Side-chain swaps at the interface of an antibody Fv and a bacterial thioredoxin

The starting design was an antibody Fv that sat against thioredoxin from Peptoclostridium acidaminophilum mainly through its light chain, with support from the third heavy-chain loop. Every structure and outcome described here reflects a computed view of the interface rather than a laboratory measurement.

Target sequence: MSALLVEIDKDQFQAEVLEAEGYVLVDYFSDGCVPCKALMPDVEELAAKYEGKVAFRKFNTSSARRLAISQKILGLPTITLYKGGQKVEEVTKDDATRENIDAMIAKHVG

Starting design: VH: QVQLVESGGGVVRPGRSLRLSCAASGFTVSSTVMNWVRQAPGKGLEWVAYIIAGSSTAYYRDSVKGRFTISRDDSKNTLYLQMNSLRTEDTAVYYCARLLGIWLLLDDDPDGEEVWGLGTTVTVSS VL: DIVMTQSPLSLSVTPGEPASISCRSSQSYLDSNLIYTLDWYLQKPGHSPQLLIYLDDDRASGVPDRFSGSGSGTEYTLKISRVEAEDVGVYYCMQASYESATFGQGTKLEIK

Here is the predicted structure of the unmutated complex.
């Protein structure tokens, strides 16, 4: 398995996402989210495509609901792009498709 | 100084309609998530509906879908519940409320307080 | 349909003693693509409900620290470390997501 889509927990979120200077993409998922798991291979391929331009992370909301809520993540899957610790765009639920994620990243990163 | 005042309750026969109003002061209804919660005589609390901030997007308990409509009038800072095809099981005290918790995240005022009105009574009987 | 089941349905407590109320969801929200939270309310006789605990364990403004919430998954607990006479009323849990909310059936607390 590629290590390009790196799982982080709530103790790593501050440093890996909010304090990061560049672009970070966070793939929010839960243990029981079937669409989240179905999307994961596409996110992994996008991590390879944007290697060196965007850091890809995944975050399991099952044990960290308060953090997900603090980031205004209300539905799953949610793919959120951060720049310098600030949320710049996201796609959620049915809009979270490979095509829409790719377009979102390309729009900001070039 | 934050206050919610319900009105429009009354006694009506089954199959009729009624519109409840909830006048808000001390905060802006258009920028908040607003809820209706009801309580039948001698029974527990039952969530009815909510409307999200800044739009007409709304959610309802299954038993009222298609019969009830939650809305707001931003110019009057007022929340409404239009209740059509009323049934005897709709008999309750109806509260409007600004609830905290998950709804804070859909809200434009994250520092707001939880607020409940005093309720307005709806009685549906033949 | 999610059902929230409270236990016990009635509780009689001597002032100064602890109380515990549990709330169980009929479904694990781990099987859902929605984020769920749990809140606790007290309805005193003749009054509108008042919030005690929200987002599982955050205490609402003005609520004494003798009230605490805990739990996760399908099991949640409200604890009152020392019951006072003013705590009389009906306690409700409420599970909510972006799309819906469900109250438990209530637990009546009385002073012995």

Binder residues carry the prefix H: or L: for the heavy or light chain and are numbered sequentially along each; target residues have no prefix. In CDR-L1, L:Ile35 lay against Thr61, Ile69, Leu74 and Leu76, and the backbones of L:Asn33 and L:Ile35 paired with those of Leu76 and Leu74. H:Ile102, H:Leu105, H:Leu106 and L:Tyr98 also gathered around Leu74. Beside this hydrophobic patch, the aspartates of CDR-L2 formed salt bridges with the helical residues Arg65 and Arg66. Each trial applied several swaps to the best design so far, termed the parent.

The first trial, L:Asp31Gln/L:Asp56Glu, probably made no real difference to predicted affinity. L:Asp31 had only grazed Gly32, whereas L:Asp56 had formed a salt bridge with Arg65. Glutamate keeps that negative charge, but the variant could not be placed reliably enough to show whether the bridge survived.

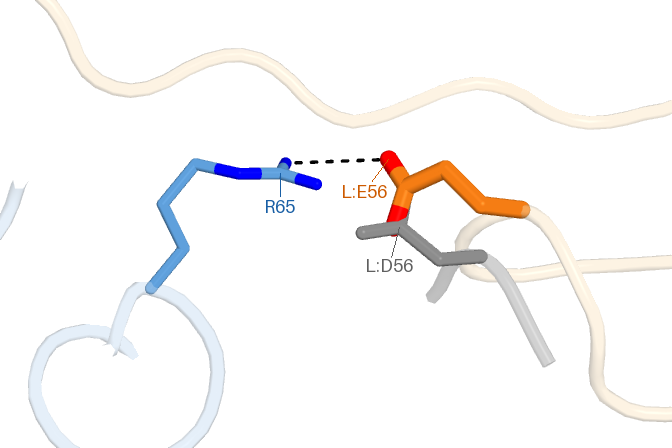
L:Asp56Glu beside Arg65, with the old side chain in gray, the new one in orange and the target in blue. The close-ups each come from a single predicted structure, whose polar contacts are dashed; the text counts only contacts that most of the models share.

For L:Asp31Ser/L:Leu34Arg/L:Asp57Gln, the computed verdict was neutral for binding. The first two positions had been marginal to the interface, while L:Asp57 had paired with Arg66. The new contacts were uncertain, but that charge may have been dispensable because L:Asp58 engaged the same arginine.

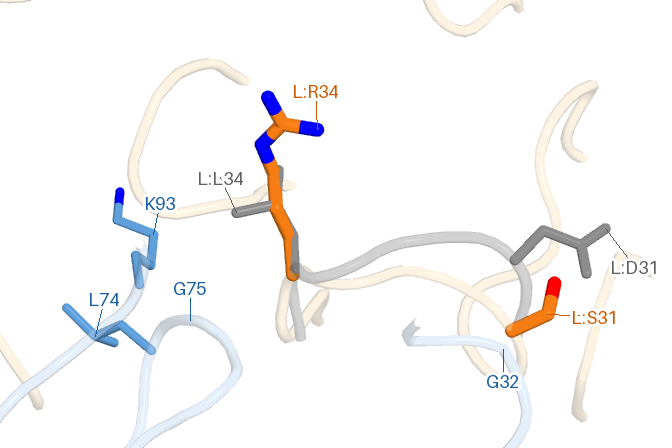
L:Leu34Arg and L:Asp31Ser with Gly32, Leu74, Gly75 and Lys93.

According to the model, L:Asn33Glu/L:Glu99Ser probably left recognition of the target intact. L:Asn33 had bonded to Leu76 through its backbone, as glutamate also can. Serine cannot reproduce the salt bridge from L:Glu99 in CDR-L3 to Lys93, suggesting that the bridge mattered little or its loss was offset; no dependable structure settled the question.

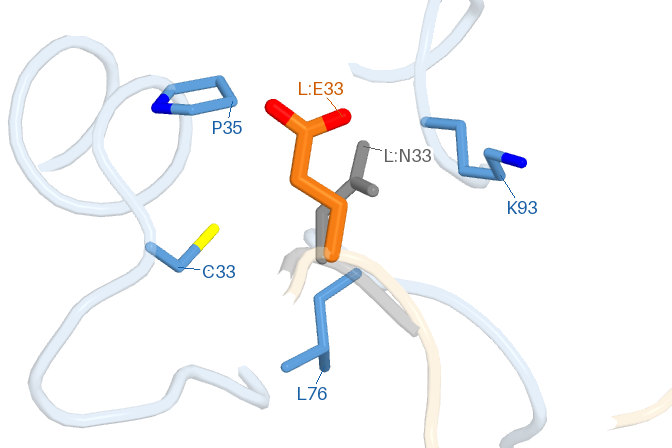
L:Asn33Glu with Cys33, Pro35, Leu76 and Lys93.

Following L:Tyr29Gln/L:Leu55Ile, predicted binding was enhanced, and the variant became the parent. L:Tyr29 had rested on Arg65 and hydrogen-bonded to it, whereas glutamine found no lasting partner. In CDR-L2, L:Ile55 kept the backbone hydrogen bond to Arg66 and added packing against Arg66 and Ile69, while H:Leu105 gained a backbone bond to Lys72. The added packing may have helped, although neither swap was tested alone.

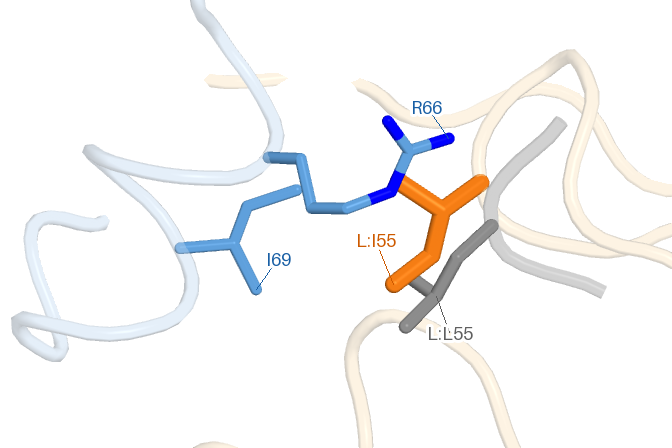
L:Leu55Ile beside Arg66 and Ile69.

H:Leu105Trp/L:Leu30Tyr/L:Ile35Val read as no real change in predicted affinity. Tryptophan kept Ile69 and reached Ser70 but gave up Leu74 and Lys72, and the smaller valine lost Leu76 while holding Ile69 and Leu74. At a previously unengaged position, L:Tyr30 made backbone bonds with Asp31, Gly32 and Ser62 of the target. Gains at the rim may have balanced losses at the centre.

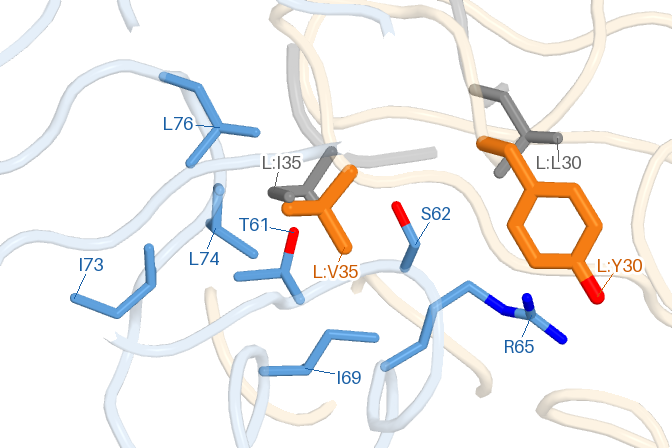
L:Ile35Val and L:Leu30Tyr with Ser62, Ile69, Leu74, Leu76 and nearby target residues.

The variant H:Leu104Trp/L:Ile55Gln/L:Asp58Gln was predicted to destabilize binding. H:Leu104 had merely brushed Lys72, but L:Ile55 had covered Arg66 and Ile69, and L:Asp58 had formed a salt bridge with Arg66. No reliable arrangement emerged. Two neutral, polar glutamines plausibly served this helix less well, though the bulky tryptophan could also have contributed.

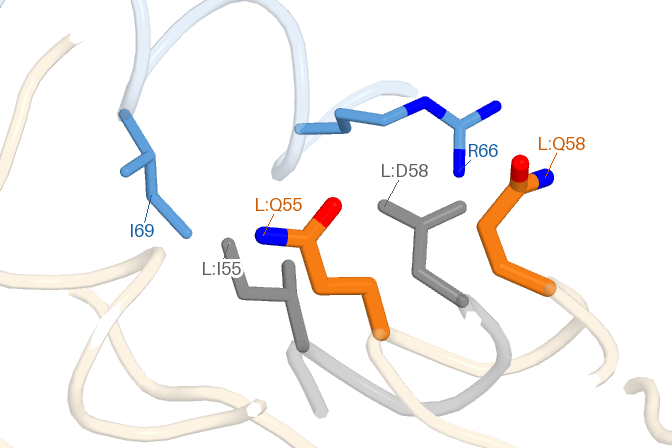
L:Ile55Gln and L:Asp58Gln beside Arg66 and Ile69.

In the model, L:Gln29Ile/L:Asn33Glu/L:Ile55Leu probably preserved recognition. L:Glu33 retained the backbone bond to Leu76 and added packing on Pro35, whereas L:Leu55 still lay on Arg66 but lost its hydrogen bond and its contact with Ile69. L:Ile29 scarcely reached Arg65. These small changes may have cancelled, and the parent was retained.

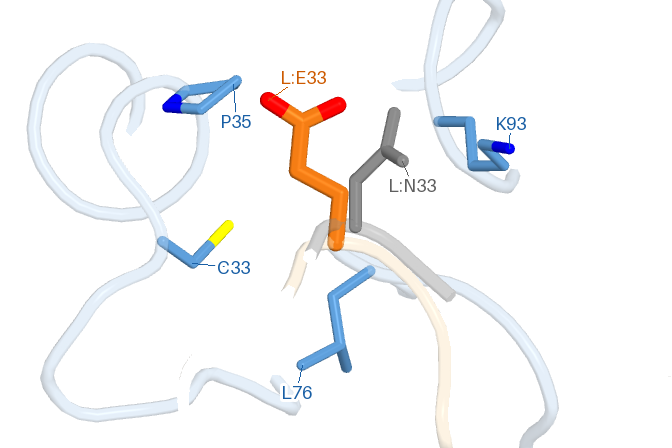
L:Asn33Glu among Cys33, Pro35, Leu76 and Lys93.

After L:Leu30Asn/L:Asp56Trp, computed binding was essentially unaltered. Tryptophan exchanged the Arg65 salt bridge for packing across Arg65, Arg66 and Ile69, and L:Asn30 gained a backbone bond with Gly32. Some neighbouring contacts were lost, including the bond from L:Tyr36 to Arg65. An aromatic ring can lie along arginine side chains, which may have compensated for the missing charge.

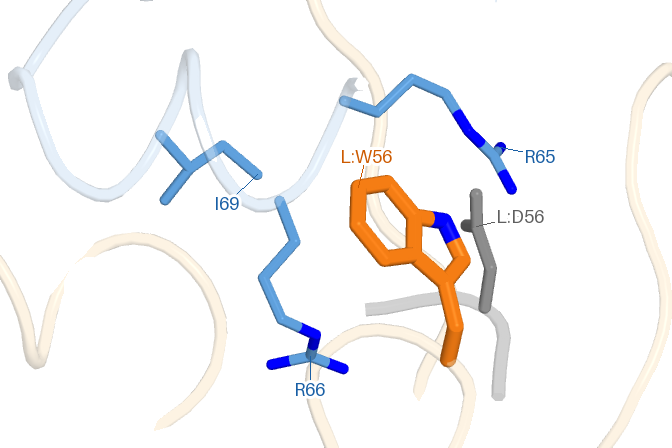
L:Asp56Trp with Arg65, Arg66 and Ile69.

The likely reading of L:Leu34Ile/L:Thr37Ile was no real difference in modelled affinity. L:Ile34 stayed peripheral, as leucine had been, and L:Ile37 only skimmed Ile69, against which threonine had packed. The backbone bond to Lys72 passed from H:Leu105 to H:Leu104. Extra hydrophobicity at this edge of CDR-L1 brought no evident benefit.

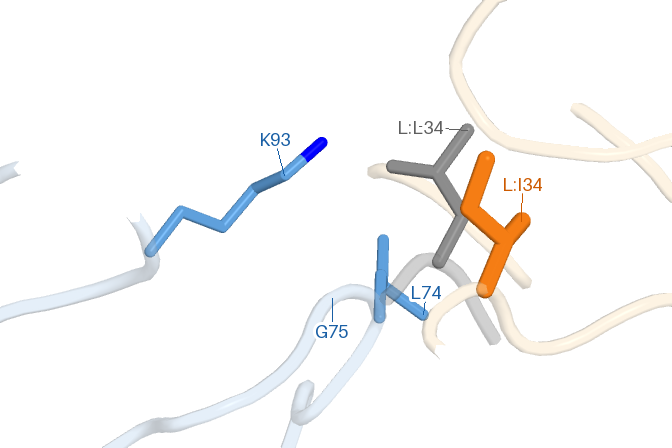
L:Leu34Ile near Leu74, Gly75 and Lys93.

The prediction classed L:Asn33Pro/L:Tyr36Phe as destabilizing for binding. Both original residues had made backbone hydrogen bonds, to Leu76 and Arg65 respectively, and the new contacts could not be assigned. Proline lacks an amide hydrogen and restricts the backbone, so it may have disrupted pairing with Leu76, but loss of the tyrosine hydroxyl was also a candidate.

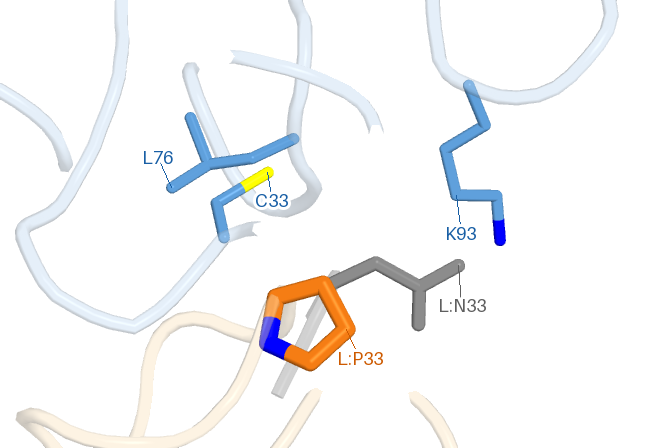
L:Asn33Pro with Cys33, Leu76 and Lys93.

By the model's account, L:Asn33Ile/L:Ile35Phe/L:Tyr36Asp probably impaired recognition severely. All three positions had supplied backbone bonds, and L:Ile35 had nestled among Ile69, Leu74 and Leu76. Phenylalanine may have fitted that site poorly, although three simultaneous swaps and an uncertain binding geometry left the cause open.

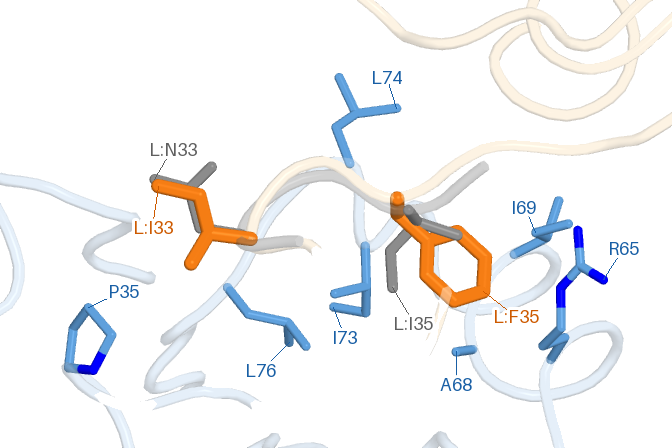
L:Ile35Phe and L:Asn33Ile with Pro35, Ile69, Leu74, Leu76 and nearby target residues.

Following H:Leu106Asp/L:Ile35Tyr/L:Asp58Met, predicted binding was greatly reduced. H:Leu106 and L:Ile35 had both covered Leu74, and L:Asp58 had paired with Arg66. The complex was not modelled with confidence, but a charge beside Leu74, a large ring in the central site and a lost salt bridge were all plausible costs.

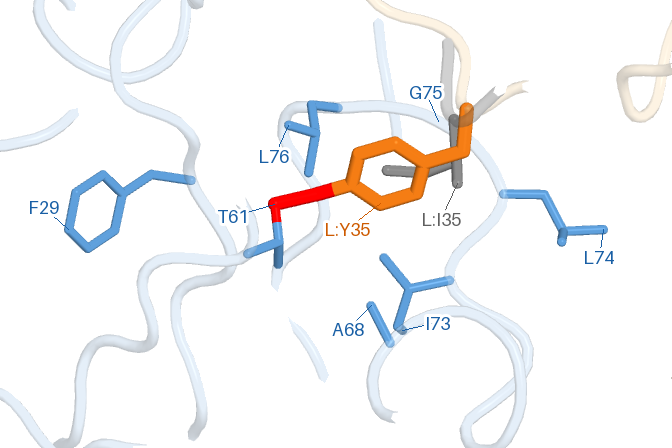
L:Ile35Tyr among Phe29, Thr61, Ala68, Ile73, Leu74, Gly75 and Leu76.

H:Leu105Arg/L:Asp57Tyr/L:Asp58Gln amounted to a probable loss in predicted affinity. The swaps removed both carboxylates facing Arg66 and put a positive charge where leucine had lain on Ile69 and Leu74, close to Lys72. Either change could have been unfavorable; the new contacts were too uncertain to distinguish them.

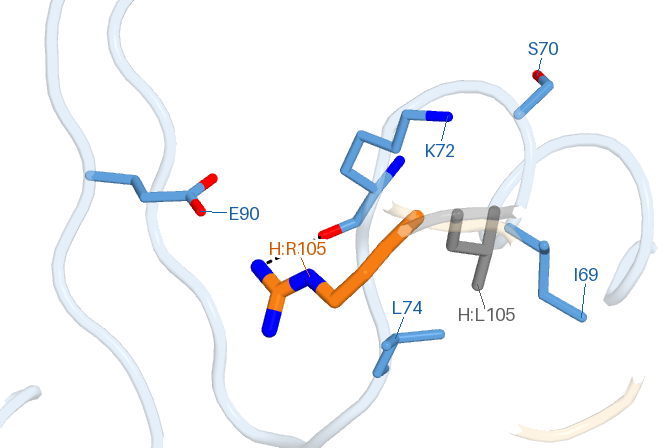
H:Leu105Arg with Ile69, Ser70, Lys72, Leu74 and Glu90.

For L:Leu34Gly/L:Tyr98His/L:Glu99Arg, the computed verdict was weaker binding. L:Tyr98 had packed against Leu74 and hydrogen-bonded to Lys93, which also paired with L:Glu99, while L:Leu34 had made only glancing contacts. Without a trustworthy structure, repulsion between arginine and Lys93, a smaller ring on Leu74 and a more flexible CDR-L1 all remained possible explanations.

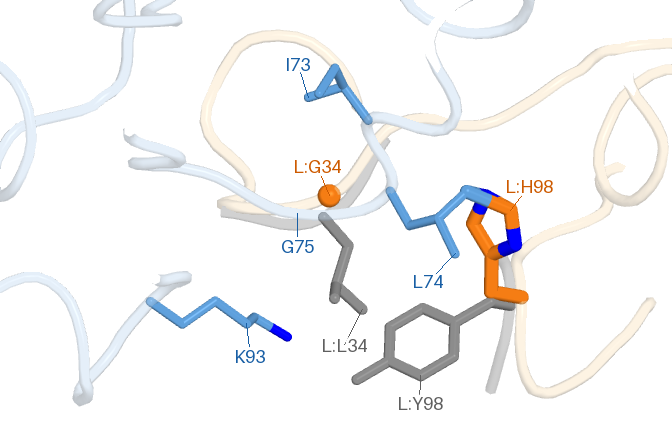
L:Leu34Gly and L:Tyr98His with Ile73, Leu74, Gly75 and Lys93.

According to the model, H:Ile102Leu/H:Asp107Gly/L:Asn33Glu probably enhanced recognition, and all three swaps were carried forward. H:Gly107 made a backbone bond to Lys72, which aspartate had hardly reached, while H:Leu105 lost its own and H:Leu102 drew away from Leu74. L:Glu33 again added Pro35, L:Ser32 engaged Ser30 and Gly32, and L:Ile35 regained Thr61. Because L:Asn33Glu had appeared in two neutral trials, the gain may have depended on the CDR-H3 swaps, perhaps through the backbone freedom of glycine.

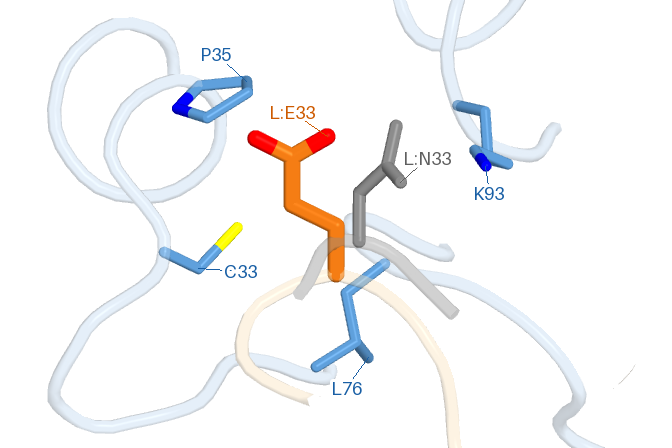
L:Asn33Glu beside Cys33, Pro35, Leu76 and Lys93.

After H:Leu104Ile/L:Leu34Val/L:Ile55Leu, predicted binding was slightly enhanced, giving a new parent. H:Ile104 and L:Val34 remained at the margin, like the leucines they replaced, and L:Leu55 kept only its packing on Arg66. L:Tyr98 recovered the Leu74 contact lost in the preceding trial, but the contacts at the swapped positions did not explain the small gain.

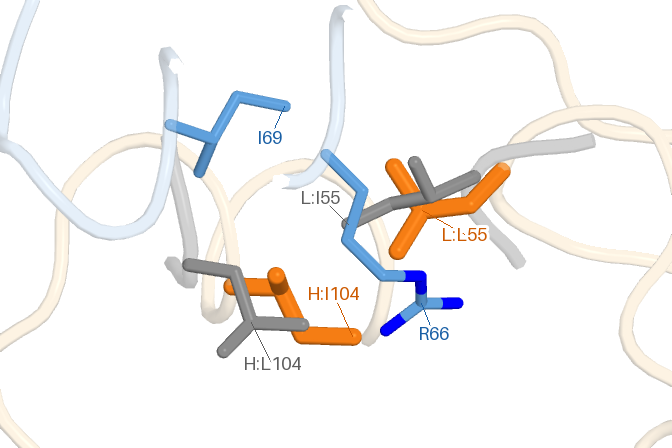
L:Ile55Leu and H:Leu104Ile with Arg66 and Ile69.

L:Glu33Lys/L:Tyr36Asp/L:Thr37Trp read as a large loss in predicted affinity. Lysine preserved the contacts with Pro35 and Leu76, and tryptophan packed on Ile69, but L:Asp36 kept only the backbone bond to Arg65, without the packing tyrosine had provided. H:Leu106 left Leu74, and L:Ser32 lost its bonds to Ser30 and Gly32. The damage may therefore have involved rearrangement beyond the swapped residues.

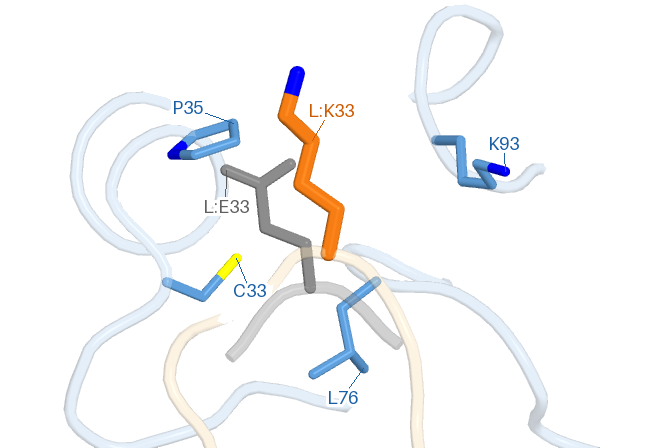
L:Glu33Lys with Cys33, Pro35, Leu76 and Lys93.

The variant H:Leu105Ile/L:Ile35Leu/L:Tyr54Thr was computed to be strongly destabilizing for binding. L:Ile35 had contacted Thr61, Ala68, Ile69, Ile73, Leu74 and Leu76; leucine kept only Ile69 and Leu74 and lost the backbone pairing. H:Ile105 lost Leu74 and barely reached Ile69, the framework residue L:Thr54 grazed Arg66, and the Fv shifted on the target. Since two of the swaps merely moved a branch point, shape appeared to matter beyond hydrophobicity, although the framework change may have shared responsibility.

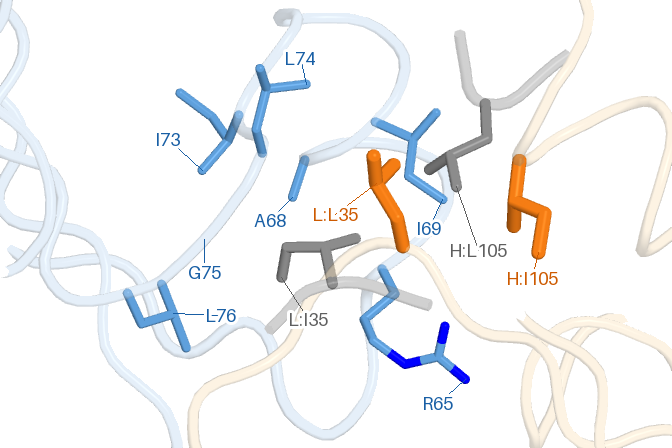
L:Ile35Leu and H:Leu105Ile with Ala68, Ile69, Ile73, Leu74, Leu76 and nearby target residues.

In the model, H:Ala53Gly/L:Tyr36Phe probably impaired recognition severely. Neither residue at the CDR-H2 position made steady contact with the target. L:Phe36 kept the backbone bond to Arg65 but no longer packed against it, and hydrogen bonds from L:Ser32 and H:Gly107 disappeared as L:Leu30 engaged Ser30 and Gly32. The tyrosine hydroxyl may have helped to organize CDR-L1, though an indirect effect of the glycine could not be excluded.

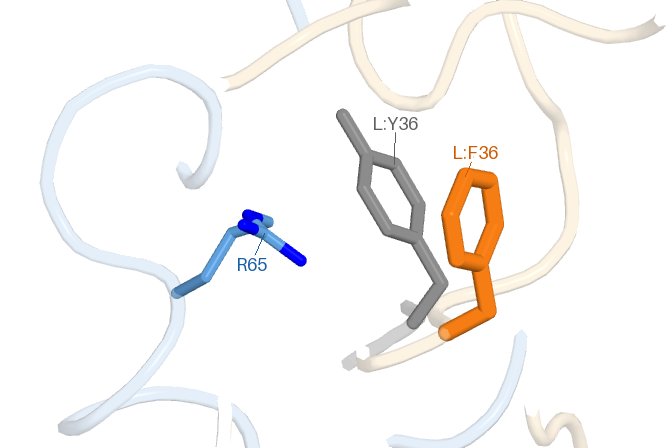
L:Tyr36Phe beside Arg65.

The best design overall came from the sixteenth trial and carried H:Ile102Leu/H:Leu104Ile/H:Asp107Gly/L:Tyr29Gln/L:Asn33Glu/L:Leu34Val, with L:Leu55 restored. It was predicted to bind far better than the starting design, and its interface was modelled with moderate confidence.

Final design: VH: QVQLVESGGGVVRPGRSLRLSCAASGFTVSSTVMNWVRQAPGKGLEWVAYIIAGSSTAYYRDSVKGRFTISRDDSKNTLYLQMNSLRTEDTAVYYCARLLGLWILLGDDPDGEEVWGLGTTVTVSS VL: DIVMTQSPLSLSVTPGEPASISCRSSQSQLDSEVIYTLDWYLQKPGHSPQLLIYLDDDRASGVPDRFSGSGSGTEYTLKISRVEAEDVGVYYCMQASYESATFGQGTKLEIK

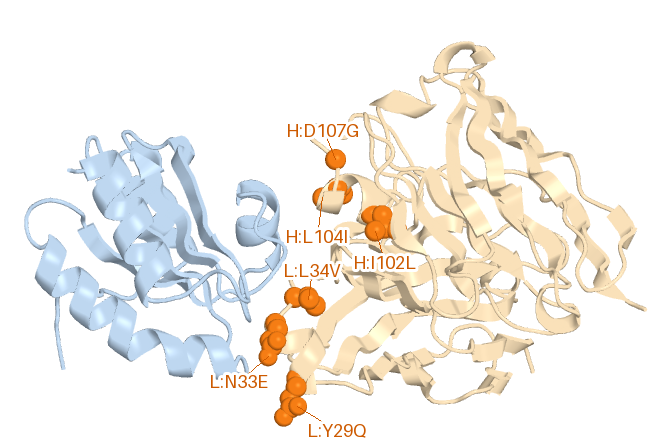
The final complex, with the target in pale blue, the binder in pale orange and side chains that differ from the start as orange spheres.

Taken together, the predictions favored a binder that covered the target's Ile69, Leu74 and Leu76 patch with well-fitting aliphatic side chains. Isoleucine at L:35 was central, supported by leucines at H:105 and H:106 and tyrosine at L:98. Backbone hydrogen bonds from L:Ser32, L:Glu33, L:Ile35 and H:Gly107 held the surrounding target loops. Along the helix, the preferred arrangement set tyrosine at L:36 against Arg65 and aspartate at L:58 against Arg66, with leucine or isoleucine at L:55; L:56 and L:57 were more permissive.

The predictions argued against leucine or aromatic residues at L:35, where valine was tolerated, and against proline at L:33, charges at H:105 or H:106, arginine facing Lys93, and replacement of L:Tyr36 or L:Asp58. Because every swap was made alongside others, these preferences remained inferences, firmest at L:35, L:36 and L:58, where losses recurred in different combinations.